# Reading side-chain swaps in a minibinder against Immunity protein 21

The target is Immunity protein 21 of a Streptomycetaceae polymorphic toxin system, possibly a single domain of it: MSLTWLETEGGPFIVVPRTSLSHWSGTEGDYDRACEVMDFAGVLALPDGAEALVLGDEPLSTAYLPAHRVLVRWYYAESEEGVADIIRAGLANAEWEEGPVLSTTGELVMFDAAYFGTEVGTLADSTTLELAAGRYRVDSTSIEPNDLTSFRVHRFVALA

The starting minibinder has 64 residues: MREEELPMPLRPTRGLNLDRLVRYLEARGAEFEIEVDESEGWVYVEVLLPDETIVYPFRRENVR

In silico complex, binder last:
């Protein structure tokens, strides 16, 4: 199974509930808010009361693996082959840093934070994250099976 | 550069918007330099860290 990797044009990714896409203004306002997030992942409030998740640090290619409900960010690796297996194996022994809590009404859309949410599907490529409505803790880890391979991984942990 | 010559294989960036990258780096308080090698067709974004410099090489045709 090959992963679908998404890229930005130099800045962070934003993850916005599909029902709230019209509330993300890209470079006209919200992009700078996303850029100011210093953590690997951070949560921003949207005007409609929804929340968005920022994936910061570096402008890394990012893919979603629905089987594990994780985002995988490419630091370095020699090949795209076997990445899903590398992630699966690495998750078994991962040491997670607990992160922010994200509340969502359901399906999330990840795209380059520089775009308007209304540009998703036309000017902005995107990745859909199918999650049930609820609260999730977004944890972070690194998976480094050898000196030539490193991925940052974020998991969505459903909370009661 | 932390890696010897170039970083180990990264997925190629399909496009870079320098204004958006610069706004991102500035918001994070990063020091950086942009160098253009017109003769070889490269643009380098050099991020200056306390102990090292990270260099992101881009083909000029992929930079807006």
């Amino acid at each position: 199974m090959s992963l679908t990797w998404l890229e930005t044009e130099g800045g962070p990714f934003i993850v916005v509930p599909r029902t709230s896409l019209s509330h993300w203004s890209g470079t006209e306002g919200d992009y700078d808010r996303a850029c100011e997030v210093m953590d690997f992942a951070g949560v921003l409030a949207l005007p409609d009361g929804a929340e968005a998740l920022v994936l910061g640090d570096e402008p890394l290619s990012t893919a979603y693996l629905p089987a594990h409900r994780v985002l995988v960010r490419w630091y370095y690796a020699e090949s795209e082959e076997g990445v899903a297996d590398i992630i699966r194996a690495g998750l078994a022994n991962a040491e997670w840093e607990e992160g922010p809590v994200l509340s969502t009404t359901g399906e999330l859309v990840m795209f380059d934070a520089a775009y308007f949410g209304t540009e998703v599907g036309t000017l902005a490529d995107s990745t859909t994250l199918e999650l049930a409505a609820g609260r999730y803790r977004v944890d972070s880890t690194s998976i480094e099976p050898n000196d030539l391979t490193s991925f940052r991984v974020h998991r969505f942990v459903a909370l009661a | 550069m932390r890696e010897e010559e170039l970083p180990m294989p990264l997925r190629p960036t399909r496009g870079l918007n320098l204004d958006r990258l610069v706004r991102y780096l500035e918001a994070r308080g990063a020091e950086f330099e942009i160098e253009v090698d017109e003769s070889e067709g490269w643009v380098y974004v050099e991020v200056l860290l306390p102990d090292e410099t990270i260099v992101y090489p881009f083909r000029r045709e992929n930079v807006r």

The site is mostly loops, including target E9–P12 and D57–E58, alongside helical Y31 and C35. The binder meets it with loop residues L16 and N17, strand residue Y56, and helix 1, which carries R20, L21, R23, Y24, A27 and R28. All structures and binding outcomes here are computational estimates, and none has been measured.

Every swap is in the binder, and each mutant is built on the running best and compared with it.

## 1. R64→D

R64 ends the chain and has no lasting target contact. Predicted binding is reduced, and the mutant has no reliable pose. The contacts don't explain this, though extra negative charge may be unwelcome near such an acidic site.

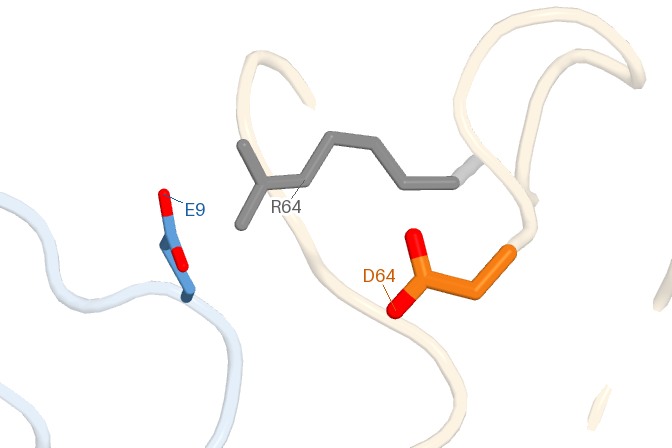
R64→D with target E9, showing the old side chain in gray, the new one in orange and the target in blue. Throughout, dashed lines are the polar contacts of just the one model drawn; some don't hold up in repeat predictions, and the text doesn't count them.

## 2. M8→D + L10→S + R11→N

These strand 1 residues have no steady hold on the target. The mutant is predicted to bind far more weakly and cannot be placed confidently. Replacing hydrophobic side chains with small polar ones might destabilize the strand, and the net charge again turns more negative.

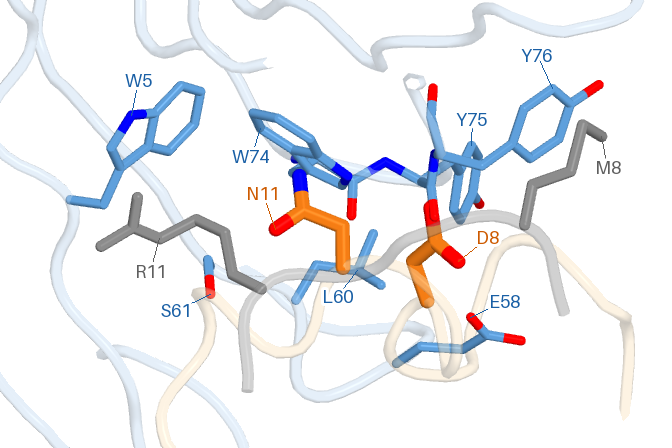
R11→N and M8→D laid onto the earlier pose, near target E58, L60, Y75 and Y76.

## 3. P9→R + R23→E + E46→V

P9 in strand 1 and E46 in strand 3 make no steady contact, while R23 packs on target Y31 and forms a salt bridge with target D32. Predicted binding is greatly improved, and all three swaps carry forward.

R9 packs on and hydrogen-bonds to target Y76, while E23 and V46 stay off the target. Binder E52 gains target Y75, and binder R11 now engages target E58 and Y75. Helix 1 gives up some packing, including A27 on target C35. The broader grip from the strands probably outweighs that, but no single swap can take the credit.

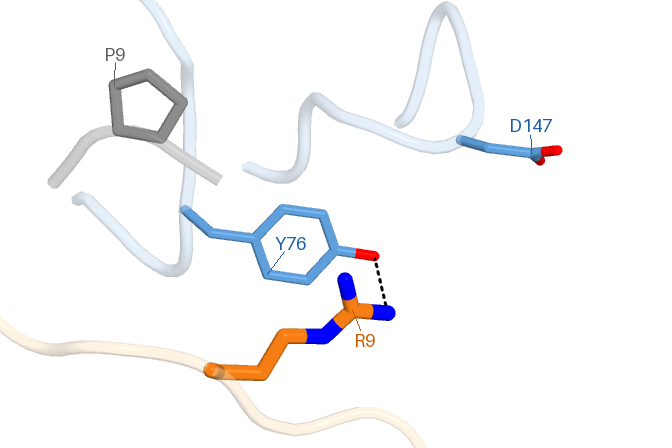
P9→R with target Y76 and D147, the old binder laid onto the new pose.

## 4. R11→W + R28→V + L49→Y

R11 pairs with target E58, packs on L60 and Y75, and hydrogen-bonds to the Y75 backbone. R28 pairs with target D57, packs on M38 and bonds to the V37 and D57 backbones. L49, in strand 3, only grazes target E58 and Y75.

This mutant comes out far behind in the prediction, with no dependable pose. Losing both arginines' salt bridges is a likely cause.

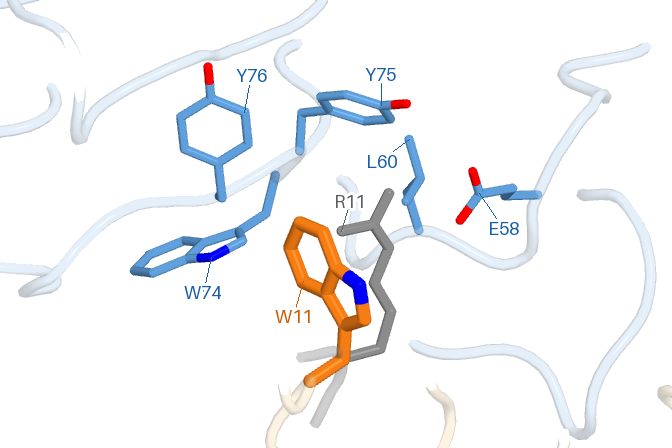
R11→W laid onto the earlier pose, near target E58, L60 and Y75.

## 5. R28→D

This swap alone reverses the charge of the helix 1 residue paired with target D57. It is expected to reduce affinity sharply, and no convincing pose emerges. Aspartate is short, cannot donate hydrogen bonds to backbone carbonyls, and would probably repel D57.

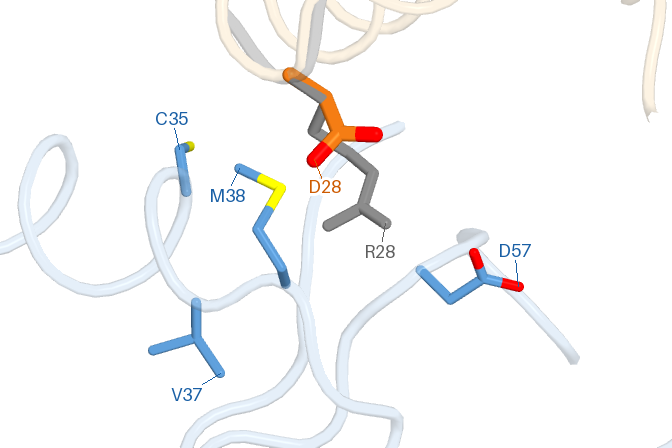
R28→D laid onto the earlier pose, near target V37, M38 and D57.

## 6. R9→W + R28→M + I54→T

R9 holds target Y76, R28 bridges target V37, M38 and D57, and I54 in strand 4 brushes target E58 and Y75. The mutant underperforms badly in silico, and its placement is uncertain. Methionine keeps much of arginine's length without its polar tip, so packing alone may be insufficient at 28, though the other swaps could contribute.

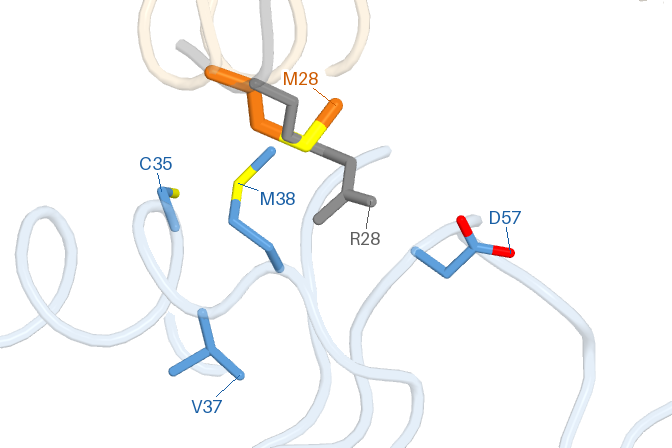
R28→M with target C35, V37, M38 and D57.

## 7. R20→E + L21→I + Y24→H

On helix 1, R20 pairs with target E9 and packs on G10 and Y31, while L21 rests on target P59. Y24 lies across target G10–P12, C35, D57 and E58, bonding to the D57 backbone.

Predicted binding is much reduced, with no reliable pose. Glutamate would face a like charge at target E9, and histidine would cover less of the flat glycine-proline surface. Either could matter.

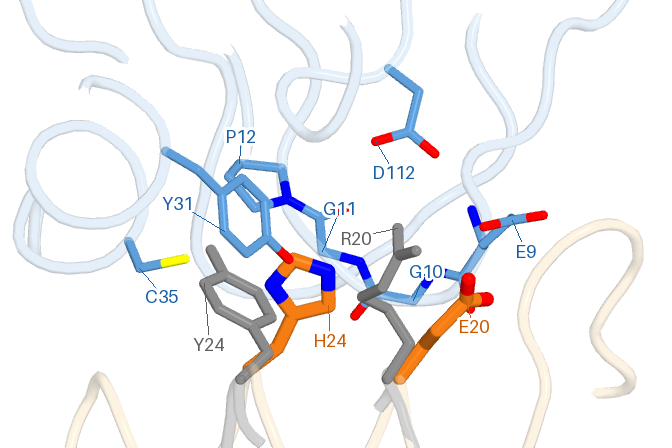
Y24→H and R20→E laid onto the earlier pose, near target E9–P12, Y31 and C35.

## 8. G15→R

G15 sits in the loop before helix 1, just skimming target T8 and E9. The mutant is predicted to bind more tightly and becomes the running best.

R15 packs on target E7 and forms a salt bridge with target D125. Binder R28 gains a hydrogen bond to the target M38 backbone, while R9 loses its bond to target Y76 but keeps the packing. A long cationic side chain appears to reach acidic surface that glycine leaves unused.

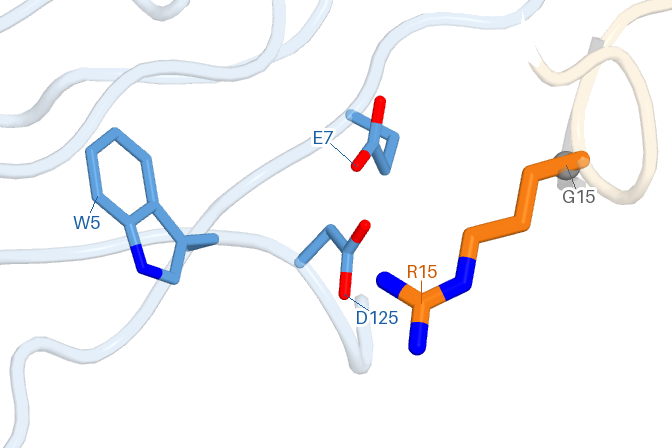
G15→R with target W5, E7 and D125.

## 9. E52→R

E52, in strand 4, packs on and hydrogen-bonds to target Y75. The mutant falls far behind in the prediction.

R52 still packs on Y75 and pairs with target E144, but the binder shifts. R11 moves toward target W5, W74 and E80, abandoning E58 and the Y75 backbone, and R28 loses its bond to target M38. The new salt bridges apparently don't repay those losses, so adding positive charge is no general recipe.

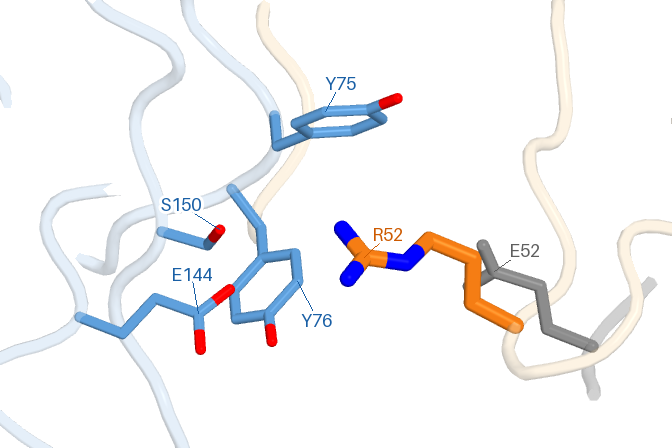
E52→R with target Y75, Y76 and E144.

## 10. T13→V

Loop residue T13 has no steady target contact. The swap is expected to reduce affinity. V13 also stays clear, and binder R15 adds packing on target D125, so the contacts offer no explanation. The threonine hydroxyl may help shape the loop.

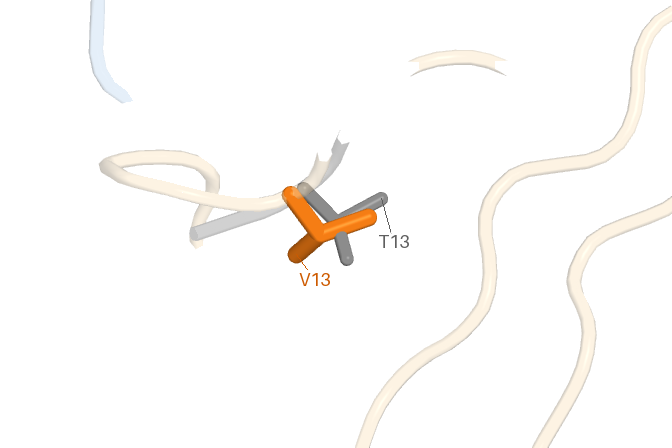
T13→V, with no target residue close enough to draw.

## 11. M8→V + Y24→F + E52→R

M8 is off the interface, Y24 covers target G10–P12 and C35 and bonds to the D57 backbone, and E52 holds target Y75. Predicted binding drops steeply.

In a shifted pose, V8 reaches target Y76 as R9 loses it, F24 loses target G10 and D57, and R11 again leaves target E58. E52→R causes a large drop by itself, so this says little about the other swaps.

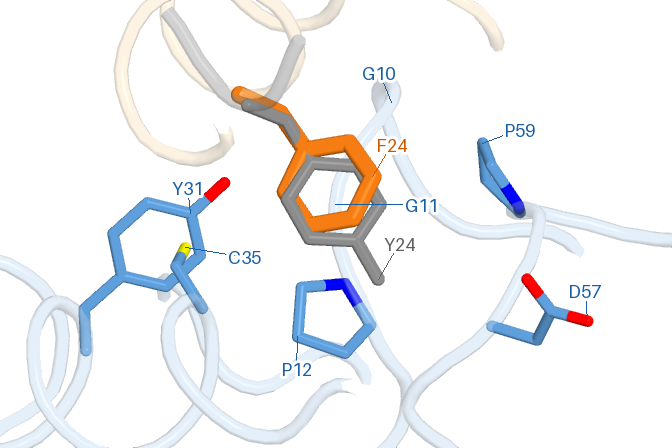
Y24→F with target G10–P12, C35 and D57.

## 12. E3→R + T13→V + Y24→F

Loop residues E3 and T13 lack steady contacts, whereas Y24 ties helix 1 to the target D57 backbone. The mutant is predicted to bind much more weakly.

R3 stays unengaged and V13 grazes target E7. F24 packs broadly but loses the hydrogen bond and target G10. Binder R14 pairs with target E7, while E52 sits near the like charge of target E58. The missing hydroxyl at 24 plausibly adds to the cost of T13→V.

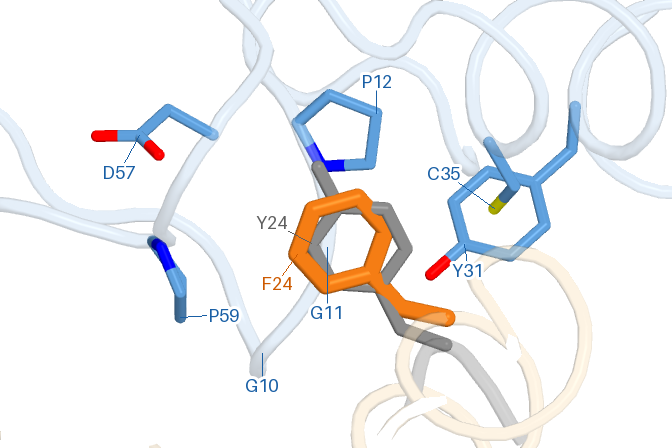
Y24→F with target G10–P12, C35, D57 and P59.

## 13. T13→V + Y24→F + E52→R

T13 has no steady partner, and Y24 and E52 hydrogen-bond to target D57 and Y75, respectively. In silico, the combination underperforms by a wide margin.

The binder moves, with R52 pairing with target E58 but approaching target R152. R11 loses that E58 salt bridge, R15 leaves target E7, and F24 makes no hydrogen bond. New backbone bonds from R9 to target W74 and A77 don't seem to compensate. Displacement of R11 recurs with arginine at 52, suggesting a shared cause.

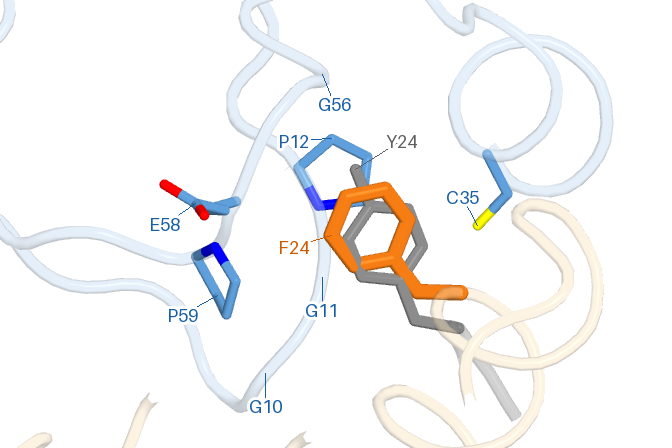
Y24→F with target G10–P12, G56, E58 and P59.

## 14. E5→D + T13→V + Y24→F

E5 and T13 are loop residues without lasting contacts, and Y24 both packs on and bonds to target D57. Expected affinity is greatly reduced.

Neither D5 nor V13 engages, although binder R14 pairs with target E7. F24 keeps most of the packing but again loses target G10 and the backbone bond. With only a mild swap at 5, suspicion of Y24→F grows, though it is not isolated.

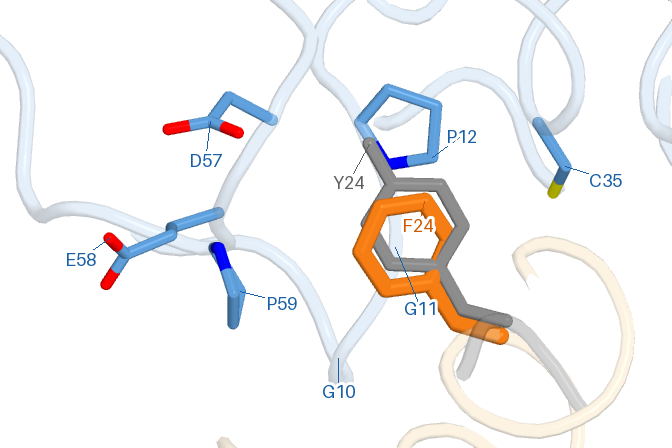
Y24→F with target P12, C35, D57 and P59.

## 15. R28→Y

In the running best, R28 pairs with target D57 and bonds to the V37 and M38 backbones. The mutant comes out far behind in the prediction and has no trustworthy pose. Tyrosine can donate a hydrogen bond, but its rigid, neutral ring probably cannot stand in for a charged guanidinium group.

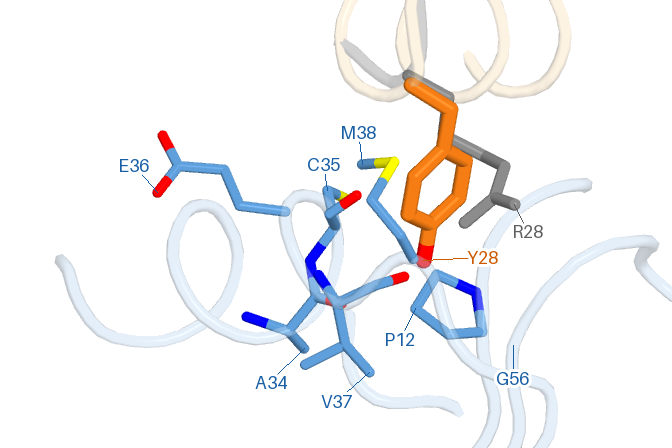
R28→Y laid onto the earlier pose, near target C35, V37 and M38.

## 16. R28→I

Besides its polar contacts, R28 packs on target M38 and D57. With isoleucine, predicted binding is far weaker and the pose is unresolved. A short, branched hydrocarbon might touch M38, but offers nothing to the carboxylate or backbone carbonyls.

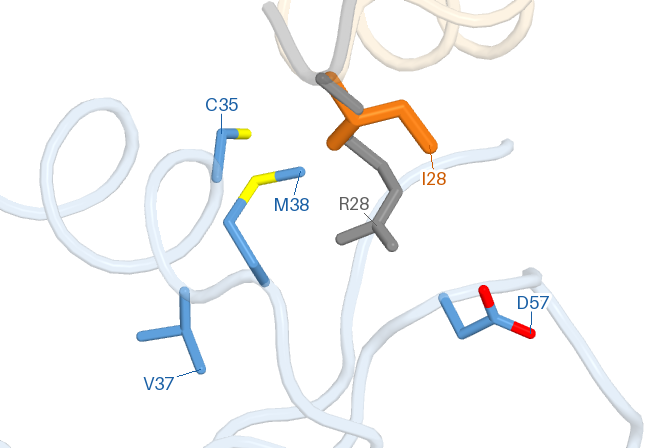
R28→I with target V37, M38 and D57.

## 17. R9→I

R9 now only packs on target Y76. The swap is expected to reduce affinity substantially.

I9 hardly reaches target Y75 and Y76, and the binder shifts, costing L21 its contact with target P59 and R28 its bond to target M38. Arginine's length and its ability to lie against an aromatic ring probably help hold the pose.

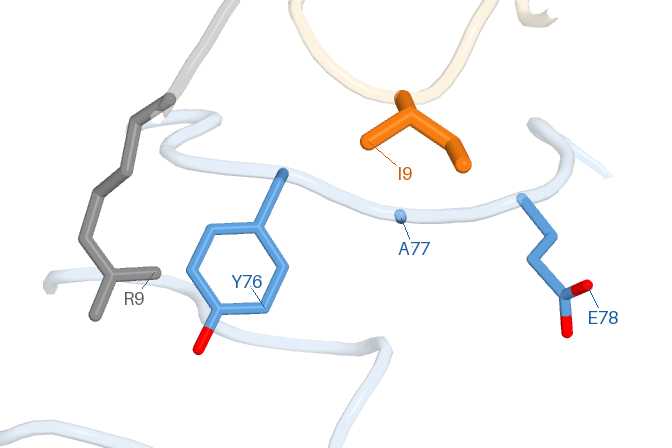
R9→I with target Y76, A77 and E78, the old binder laid onto the new pose.

## 18. T13→V + Y24→F + F58→V

T13 and strand 4's F58 have no steady target contacts, while Y24 bonds to the target D57 backbone. Predicted binding is heavily reduced.

V58 stays off the target, and F24 packs widely without the hydrogen bond. The binder loop changes partners: R14 pairs with target D125 and R15 with target E9, while L16 and R20 lose packing on E9. The lost hydroxyls remain suspects, and shrinking F58 may also loosen the fold.

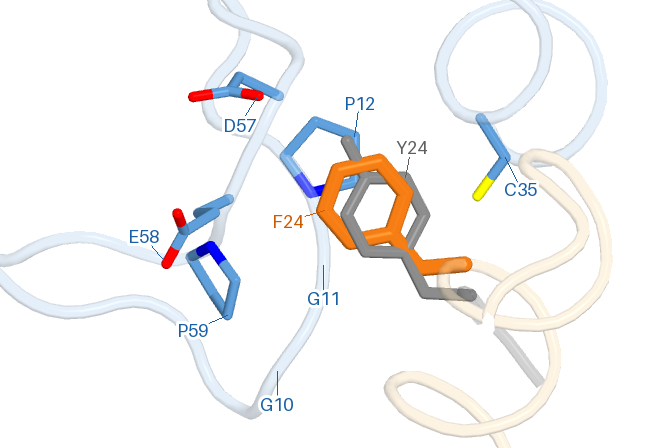
Y24→F with target G10–P12, C35 and D57–P59.

## 19. R9→I + R20→Y + R28→K

These arginines hold target Y76, E9 and D57, respectively. The mutant is predicted to bind far more weakly, with no confident placement. Lysine keeps the charge at 28 but not the forked hydrogen-bond donor. However, R9→I is costly alone and Y20 cannot form a salt bridge, so lysine's share is unknown.

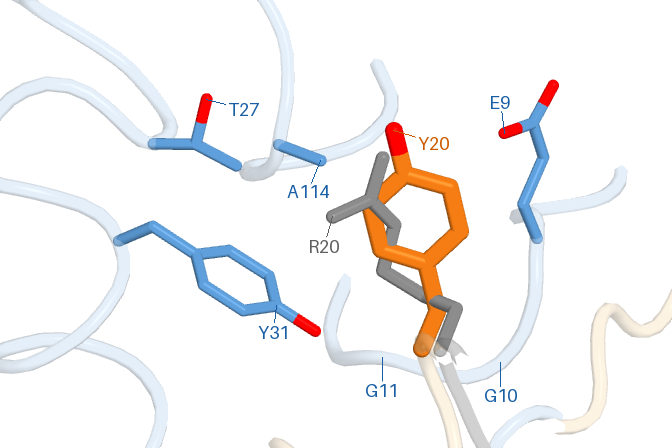
R20→Y with target E9, G10, Y31 and A114.

## What this target wants from a binder

The best design is mutant 8, carrying P9→R + G15→R + R23→E + E46→V. It has a confidently modelled interface and far outperforms the start in silico: MREEELPMRLRPTRRLNLDRLVEYLEARGAEFEIEVDESEGWVYVVVLLPDETIVYPFRRENVR

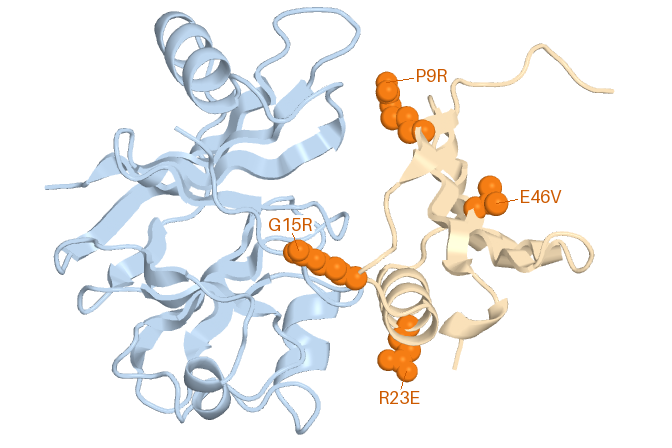
The final complex, with the target pale blue, the binder pale orange and side chains that differ from the start as orange spheres.

The predictions favor arginine at particular binder positions. Single swaps support R28 against target D57 and the V37–M38 backbone, R15 against target E7 and D125, and R9 on target Y76. R11 and R20 pair with target E58 and E9, though they change only in combinations.

Y24 appears to need both its ring, over target G10–P12 and C35, and its hydroxyl for the D57 backbone, although it too never changes alone. E52 supplies a hydrogen bond to target Y75. Binder L16 and the N17 backbone hold target E9, while L21 and Y56 pack on target P59.

The predictions argue against replacing R28, putting isoleucine at 9 or arginine at 52, and assuming that residues without contacts, such as T13, are free to change. They favor new charge pairs that leave the existing pose and backbone hydrogen bonds in place.